# Side-chain swaps in an antibody Fv against a nuclear transport factor 2 family protein

This site posed a problem of mixed chemistry: arginines and glutamates surrounded nonpolar patches on a helix and several strands, so a binder had to cover hydrocarbon while accommodating both signs of charge. The target was a nuclear transport factor 2 family protein from Alphaproteobacteria. Every structure, gain, loss and neutral effect described here was computed rather than measured.

Target sequence: MSNALEDIRETLGAYFDALYFCDADRLSRVFHSAAVYATPDENPFLHRTMTEYFPIVAARQSGSSRNEARRDHIEAIDIAADNIALARVRCTIGTRDFLDFLTLVHVDGKWRIIAKVFKIIEHKQ

Starting Fv: VH: QVQLQQSGPGLVKPSQTLSLTCGISGDSISNTDVLWNWLRQSPSRGLEWLGRTYYYFSWENDYAVSMKSRITINPDTSRNQFSLQLNSVTPEDTAVYYCARVHDKYPGVEPGSLDVWGRGTLVTVSS VL: QSVLTQPPSASGTPGQRVTISCSGSSSKVKIHLVNWYQQVPGKPPKLLIYYNNQRASGVSDRFSGSKSGTSASLAISGLQSEDEADYYCEALDKSTDESVFGGGTKLTVL

Computed backbone of the complex, before any changes:
């Protein structure tokens, strides 16, 4: 349990960086390969594997290339036992805000995201 | 169901400006989930992407590097349409021109695909 | 030269399975997502497959797509005479943020 909170914060920081720079290699290092990506805000229901999700991130035009301000933060982290955690985080990509529910696992000495379930929140105007 | 209706002259003289319009029905030009594109197709060069217009905090344009000095794409929100102007045309600009929609959940998240196409307009550049 | 390379033609007989390839022209071309379009003579292109392997709405499950590294493939099973058309692959060139197309493949149903 010692330093778990700081290690999770580092994983979440790297997650935010990977999204801001559209860096699929960094993203692959913070996700477990078996992770689930899903949102109910798409029709039909959106579900992706990591091999589907990472190429989409790699194909994006990044916020850094558009010189956009960083607007990401951690709202909550709940750690259970010494090897599972929940994180609620927010980030902005372009004109949309995202609320992510992330489940993390501690495997092979690293905290990795095993589930990303998110909601898309439109900017007003 | 979204439809794109193209209009504009089919014959343009060299050195003049090619001008086309694409009308949109079943969707709004101001839809922040889509990008509005112009493409062209010729037997010698195949399909070519020319540029797009879209709303991203403001109206934005991206143009193919090869066309950047000659091309303008403008939205017209009051008429729910968008236009293509290509200056200083030569016979090498003879092609079928298409407008098309990219549905991109929103700009900057997914690159999208060209899911709706106009019927095409043959433009011949000839004296 | 085209950023994406396709064979100029392909053929098959009714009921057969045909594949059409699409690959980057050099190792410097990074292709992450490939879309596929069908063009029947005299008509505009129609989206078949997006994001490597996702079928567009209303597209028969006889059409499938795949990607491995810098190479993508469109497969048509149970070939029918109506499948005779030109097929184009497309990808976003991340370095220029431009859509780039393959040269197209003319499919003949014999």
């Amino acid at each position: 349990m010692s330093n778990a909170l700081e290690d999770i914060r580092e994983t979440l920081g790297a997650y935010f960086d990977a999204l801001y720079f559209c860096d699929a290699d960094r993203l692959s290092r913070v996700f477990h390969s078996a992770a689930v990506y899903a949102t109910p805000d798409e029709n039909p229901f959106l579900h992706r594997t990591m091999t589907e999700y990472f190429p989409i991130v790699a194909a994006r035009q990044s916020g850094s290339s558009r010189n956009e301000a960083r607007r990401d933060h951690i709202e909550a982290i709940d750690i259970a036992a010494d090897n599972i955690a929940l994180a609620r985080v927010r980030c902005t990509i372009g004109t949309r805000d995202f609320l992510d529910f992330l489940t993390l696992v501690h495997v092979d000495g690293k905290w990795r995201i095993i589930a990303k379930v998110f909601k898309i929140i439109e900017h007003k105007q | 169901q979204v439809q794109l209706q193209q209009s504009g002259p089919g014959l343009v003289k060299p050195s003049q400006t090619l001008s086309l319009t694409c009308g949109i029905s079943g969707d709004s030009i101001s839809n922040t989930d889509v990008l509005w594109n112009w493409l062209r197709q010729s037997p010698s060069r195949g399909l070519e992407w020319l540029g797009r217009t879209y709303y991203y905090f403001s109206w934005e344009n991206d143009y193919a590097v090869s066309m950047k000095s000659r091309i303008t794409i403008n939205p017209d929100t009051s008429r729910n349409q968008f236009s293509l102007q290509l200056n200083s045309v030569t016979p090498e600009d003879t092609a079928v021109y298409y407008c098309a929609r990219v549905h991109d959940k929103y700009p900057g998240v997914e690159p999208g695909s060209l899911d709706v196409w106009g019927r095409g307009t043959l433009v011949t550049v000839s004296s | 030269q085209s950023v994406l390379t396709q064979p100029p033609s392909a053929s098959g007989t009714p009921g057969q399975r045909v594949t059409i390839s699409c690959s980057g022209s050099s190792s410097k071309v990074k292709i992450h997502l490939v879309n596929w379009y069908q063009q029947v003579p005299g008509k505009p292109p129609k989206l078949l497959i997006y994001y490597n392997n996702q079928r567009a709405s209303g597209v028969s499950d006889r059409f499938s797509g795949s990607k491995s590294g810098t190479s993508a493939s469109l497969a048509i099973s149970g070939l029918q005479s109506e499948d005779e058309a030109d097929y184009y692959c497309e990808a976003l060139d991340k370095s220029t943020d431009e859509s780039v197309f393959g040269g197209g493949t003319k499919l003949t149903v014999l």

Numbering runs sequentially along each chain. Binder residues are marked heavy or light, and unmarked residues belong to the target.

## 1. Heavy Gly108Ser

Heavy Gly108, in CDR-H3, only grazed Arg60, Gln61, Arg66 and Ile93. Carrying serine, the binder formed a predicted interaction about as strong as that of the starting design, which was retained. The serine made similarly faint contacts, while heavy Val109 lost its packing against Phe98. A small polar side chain apparently found little use here.

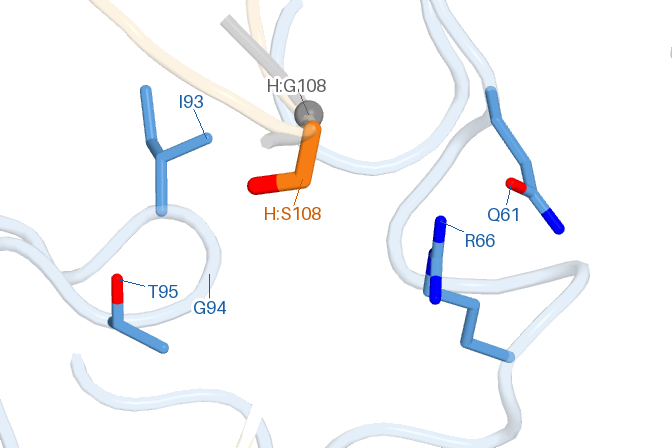
Heavy Gly108Ser near Gln61, Arg66 and Ile93, with the old side chain gray, the new one orange and target residues blue. Here and below, any dashes link polar atoms that lie close in one sampled model; the discussion ignores those that don't recur across predictions.

## 2. Heavy Lys105Asn

Heavy Lys105, in CDR-H3, lay against Glu42 and formed a salt bridge with it. The swap increased predicted affinity, and this mutant became the best design so far. The asparagine had no steady target contact, and a hydrogen bond to Arg66 passed from heavy Tyr56 to heavy Tyr54. Removing a positive charge from a loop facing several arginines may have outweighed the lost salt bridge.

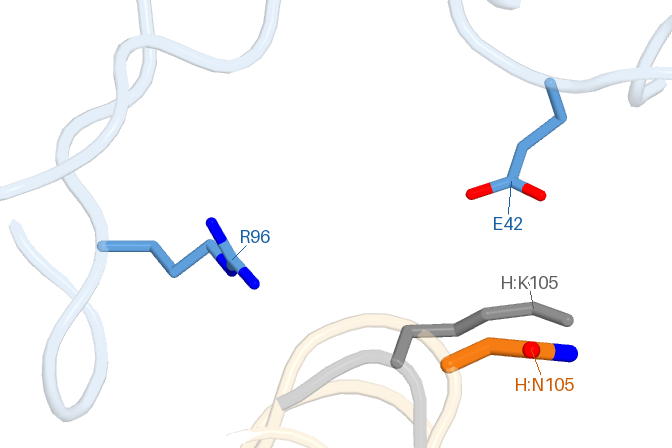
Heavy Lys105Asn with Glu42 and Arg96.

## 3. Heavy Phe57Tyr, heavy Pro111Ile and light Tyr51Thr

Heavy Phe57 (CDR-H2) rested on the Gly94–Thr95 loop, heavy Pro111 (CDR-H3) on Ala59, and light Tyr51 (CDR-L2) on Arg48 and Ile56. When assessed computationally, the mutant fell far short of the best design so far and was discarded. It could not be placed reliably on the target. Three packing rings had been altered together, so none could be singled out.

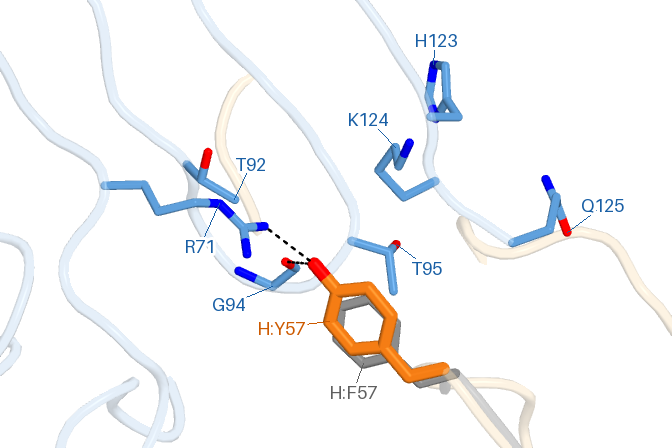
Heavy Phe57Tyr beside Gly94 and Thr95.

## 4. Heavy Tyr106His, heavy Pro107Phe and light Lys94Leu

In CDR-H3, heavy Tyr106 hydrogen-bonded to Glu42 and covered Phe98 and Ile120, while heavy Pro107 brushed Arg96. Light Lys94 (CDR-L3) hydrogen-bonded to the backbone of Ala58 and Arg60. With these swaps, the predicted interaction was far weaker than that of the best design so far, and they were dropped. No dependable binding geometry emerged. Leucine lacks lysine's hydrogen-bonding amine, although the heavy-chain swaps could equally have been responsible.

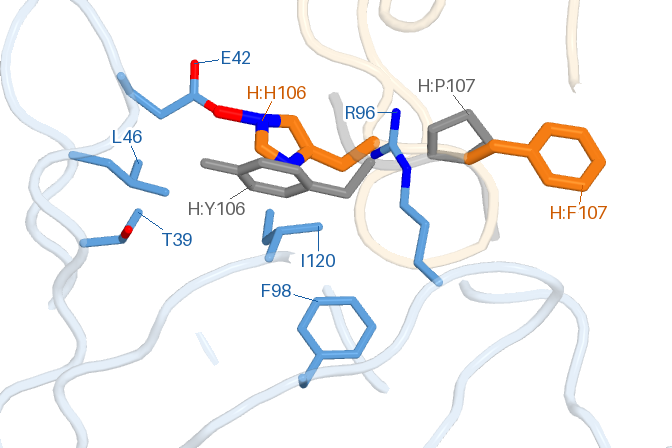
Heavy Tyr106His and Pro107Phe with Glu42, Arg96, Phe98 and Ile120.

## 5. Heavy Tyr106Glu and light Ser95Gly

Heavy Tyr106 spanned Glu42, Phe98 and Ile120, whereas light Ser95 (CDR-L3) had no persistent contact. The swaps left predicted affinity essentially unaltered and were not kept. The glutamate lay along Gly94, Thr95 and Arg96, hydrogen-bonding to Thr95, and the glycine stayed unengaged. Light Asn53 and light Asp97 gained hydrogen bonds to Glu52 and Gln61, respectively, while heavy Tyr54 lost its bond to Arg66. New polar contacts may have offset the lost aromatic packing.

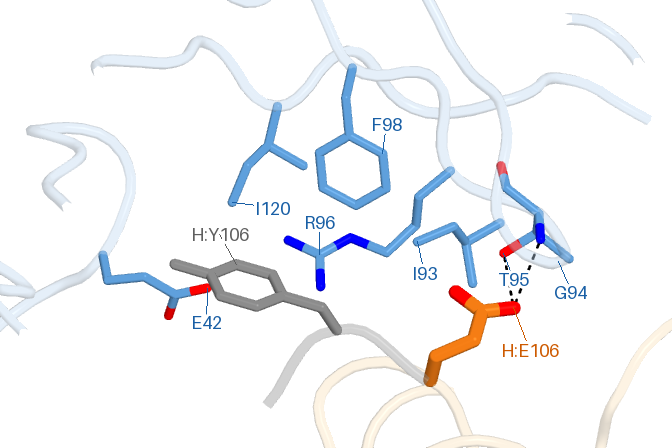
Heavy Tyr106Glu with Glu42, Thr95, Arg96 and Phe98.

## 6. Heavy Tyr106Glu and heavy Glu110Pro

The same tyrosine swap was paired with replacement of heavy Glu110 (CDR-H3), which hydrogen-bonded to Tyr37, formed a salt bridge with Arg48 and touched Ile56. The modelled binder underperformed the best design so far and was set aside. Heavy Glu106 took over those very contacts, heavy Pro110 leaned on Arg60, and heavy Pro107 reached Phe98. One carboxylate had replaced another, probably at the cost of rearranging the loop.

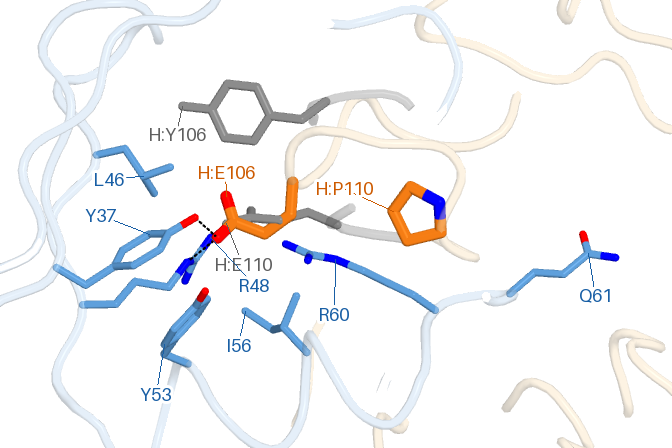
Heavy Tyr106Glu and Glu110Pro near Tyr37, Arg48, Ile56 and Arg60, with the old binder overlaid on the new pose.

## 7. Heavy Phe57His and light Lys94Phe

Heavy Phe57 covered Gly94 and Thr95, and light Lys94 bonded to the backbone at Ala58 and Arg60. Carrying both swaps, the binder formed a far weaker predicted interaction than the best design so far, so neither was retained. Its placement was uncertain. A more polar ring may have packed less well, and phenylalanine could not donate hydrogen bonds to backbone carbonyls, but these effects were not separable.

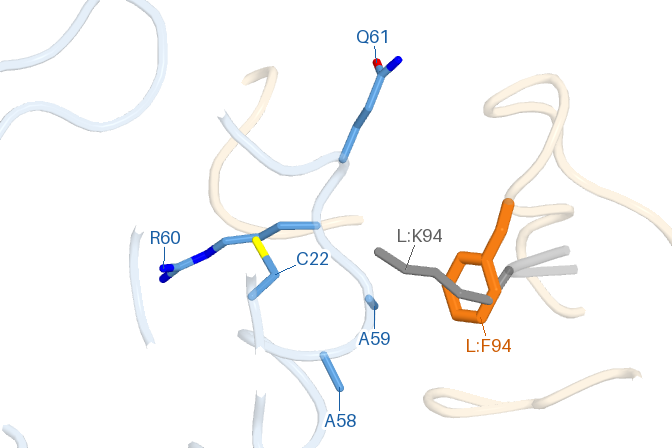
Light Lys94Phe beside Ala58, Ala59 and Arg60.

## 8. Light Leu33Phe

Light Leu33, in CDR-L1, sat against Pro55, Ile56 and Ala59 on the target helix. This single swap sharply decreased predicted affinity and was rejected. The model gave no trustworthy complex. Since both side chains are hydrophobic, the likely problem was shape: a larger, rigid ring may not have fitted where leucine did.

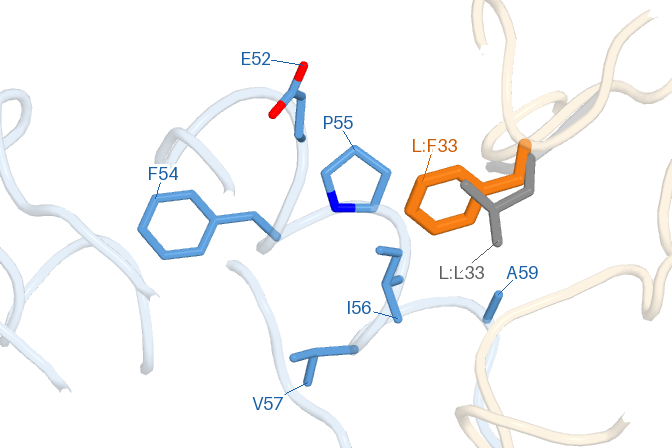
Light Leu33Phe near Pro55, Ile56 and Ala59, with the mutant overlaid on the earlier design's pose.

## 9. Heavy Tyr56Arg, heavy Tyr106Phe and heavy Gly108Arg

Heavy Tyr56 (CDR-H2) lay across Arg66, Glu68, Gly94 and Thr95, hydrogen-bonding to Glu68. Heavy Tyr106 bonded to Glu42, and heavy Gly108 skimmed Arg60 and Gln61. In the calculation, the mutant underperformed the best design so far and was not kept. Heavy Phe106 packed against Glu42, Leu46 and Ile120 without the hydrogen bond. Heavy Arg56 approached Arg96, heavy Arg108 approached Arg66, and heavy Asp33 (CDR-H1) lost its salt bridge to Arg96. Repulsion between positive charges plausibly contributed.

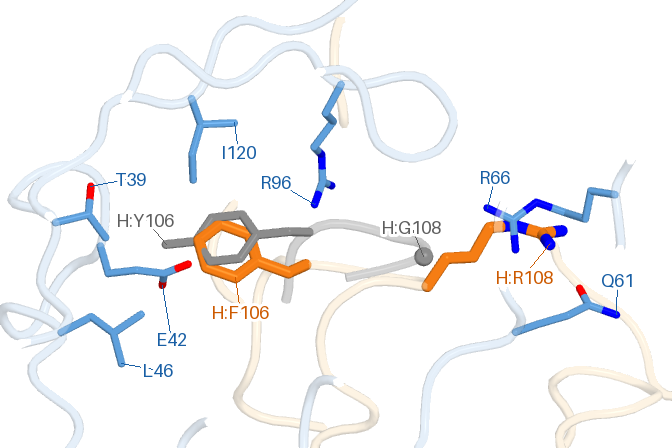
Heavy Tyr106Phe and Gly108Arg with Glu42, Leu46, Arg66 and Ile120.

## 10. Heavy Tyr55Arg, heavy Tyr56Trp and light Leu33Ile

Heavy Tyr55 (CDR-H2) had no steady partner, heavy Tyr56 covered Arg66, Glu68, Gly94 and Thr95, and light Leu33 met the helix. The mutant's predicted interaction was much weaker than that of the best design so far, and it was abandoned. No reliable arrangement was found. Added charge, a bulkier ring or branching nearer the backbone could each have disturbed the fit.

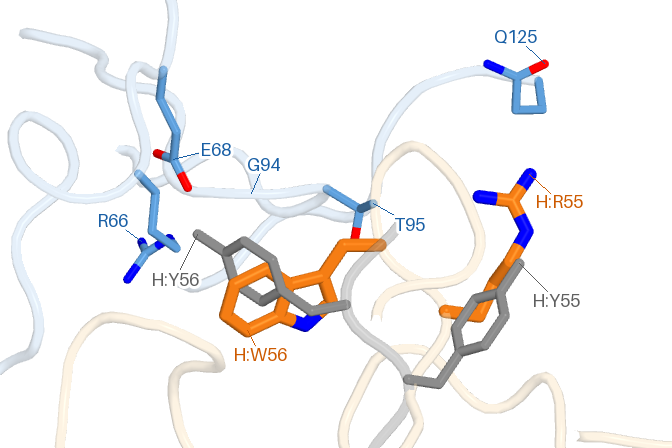
Heavy Tyr56Trp and Tyr55Arg near Arg66, Glu68, Gly94 and Thr95.

## 11. Heavy Tyr55Ile, heavy Tyr106Glu and heavy Pro107Val

Heavy Tyr55 was unengaged, heavy Tyr106 contacted Glu42, Phe98 and Ile120, and heavy Pro107 grazed Arg96. Together the swaps increased predicted affinity, making this the best design so far. Heavy Glu106 formed a salt bridge with Arg60, while neither other new residue held a steady contact. The glutamate had brought no gain in mutants 5 and 6, so context apparently mattered. Replacing the adjacent proline may have freed the loop to orient it.

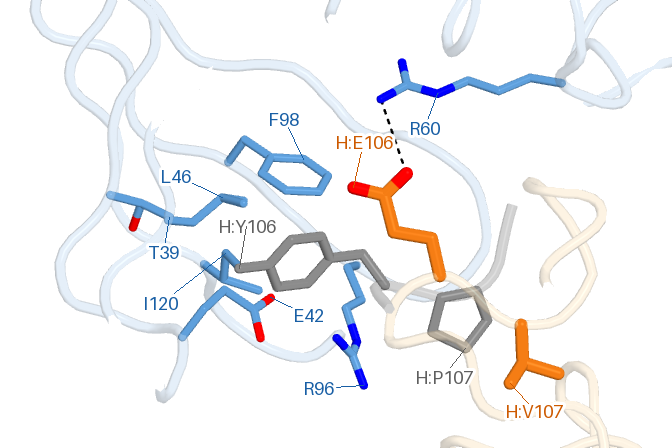
Heavy Tyr106Glu and Pro107Val with Arg60, Arg96 and Phe98.

## 12. Heavy Gly108Gln and light Leu92Trp

Heavy Gly108 now hydrogen-bonded to Arg66 through its backbone, and light Leu92 (CDR-L3) scarcely reached Ala59. The mutant was predicted to outperform the best design so far and replaced it. The glutamine only brushed Arg96, and the tryptophan had no steady contact. However, heavy Asp104 gained a salt bridge to Arg96 and heavy Glu106 settled against Tyr37 and Leu46, although some packing on Ile93 and Thr95 was lost. The benefit was probably indirect, through reseating of CDR-H3, and could not be assigned to either swap.

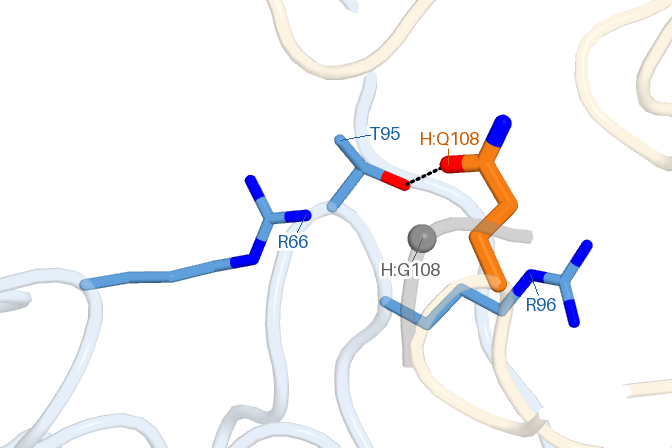
Heavy Gly108Gln with Arg66, Thr95 and Arg96.

## 13. Light Tyr51Leu and light Asn52Leu

In CDR-L2, light Tyr51 rested on Ile56 and light Asn52 lightly touched Pro55. Carrying two leucines, the binder formed a far weaker predicted interaction than the best design so far, which stood. Light Leu51 still met Ile56, and light Leu52 had no steady partner. Heavy Asp104 and heavy Glu106 lost their bonds to Arg96, and heavy Val107 left Arg60, although heavy Glu106 gained a backbone hydrogen bond to Arg60. The original pair may have helped to position CDR-H3.

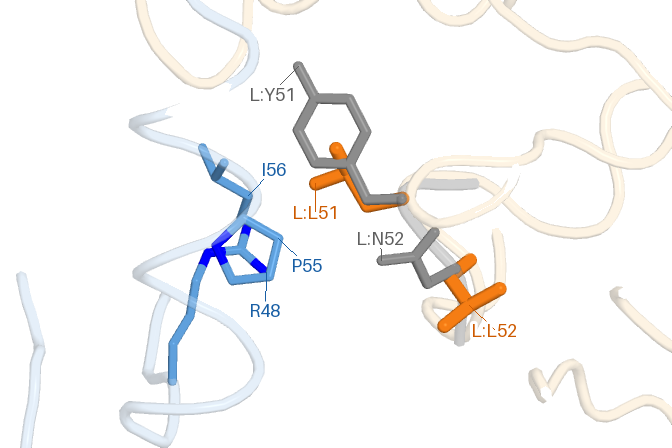
Light Tyr51Leu and Asn52Leu near Arg48, Pro55 and Ile56.

## 14. Heavy Thr32Pro

Heavy Thr32, in CDR-H1, made marginal contact with Arg96. The swap did not appreciably alter predicted affinity and was not adopted. The proline was equally marginal, and heavy Asp33 no longer sat near the like-charged Glu122. This peripheral position seemed to matter little.

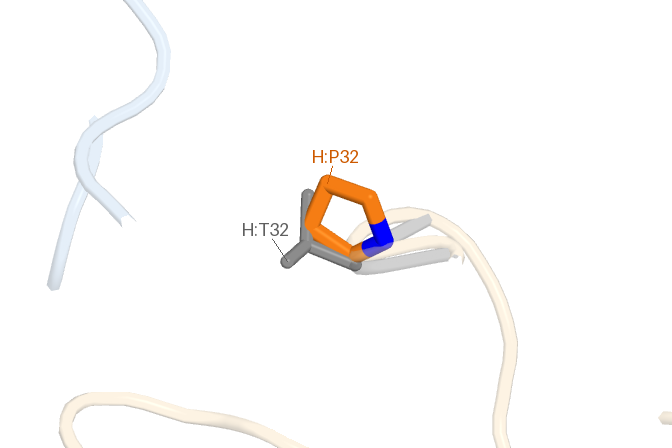
Heavy Thr32Pro, with no target residue close enough to be drawn.

## 15. Heavy Tyr54Trp

Heavy Tyr54, in CDR-H2, now barely reached Arg66. The modelled mutant performed like the best design so far and was not adopted. The larger ring packed against Arg66, and heavy Thr32 and heavy Gln108 engaged Arg96, but heavy Val109 lost its packing on Arg60. These changes may have cancelled.

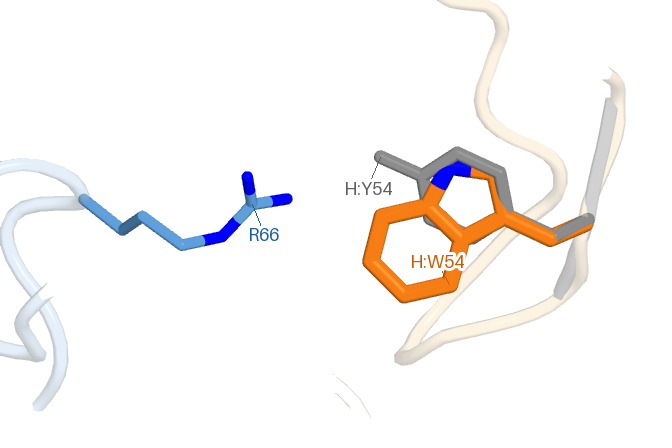
Heavy Tyr54Trp beside Arg66.

## The overall best design and what the predictions favored

Mutant 12 was best overall, with a confidently modelled interface and predicted binding far better than at the start. It carried heavy Tyr55Ile, Lys105Asn, Tyr106Glu, Pro107Val and Gly108Gln, together with light Leu92Trp.

Final Fv: VH: QVQLQQSGPGLVKPSQTLSLTCGISGDSISNTDVLWNWLRQSPSRGLEWLGRTYIYFSWENDYAVSMKSRITINPDTSRNQFSLQLNSVTPEDTAVYYCARVHDNEVQVEPGSLDVWGRGTLVTVSS VL: QSVLTQPPSASGTPGQRVTISCSGSSSKVKIHLVNWYQQVPGKPPKLLIYYNNQRASGVSDRFSGSKSGTSASLAISGLQSEDEADYYCEAWDKSTDESVFGGGTKLTVL

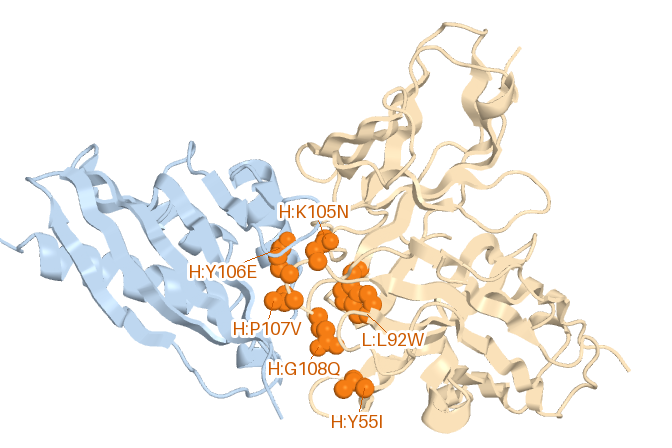
The final complex, with the target pale blue, the binder pale orange and side chains that differ from the start as orange spheres.

The predictions favored carboxylates facing the target's arginines: heavy Asp33 and heavy Asp104 at Arg96, heavy Glu106 at Arg48 and Arg60, and heavy Glu110 at Arg60. Compact nonpolar residues accompanied them, with heavy Val107 on Ile93 and Phe98, and heavy Val109 against Arg60, Gln61 and Arg66. Heavy Tyr56 and heavy Phe57 supplied aromatic cover around Gly94.

On the helix, the favored design kept light Leu33, light Tyr51 and heavy Pro111 for packing, with light Lys94 donating hydrogen bonds to the backbone of Ala58 and Arg60. Only the leucine was tested alone. The predictions argued against a bulky ring at light position 33 and, less directly, against added positive charge near Arg66 and Arg96, removal of the heavy Glu110 carboxylate, and replacement of light Tyr51 or light Lys94.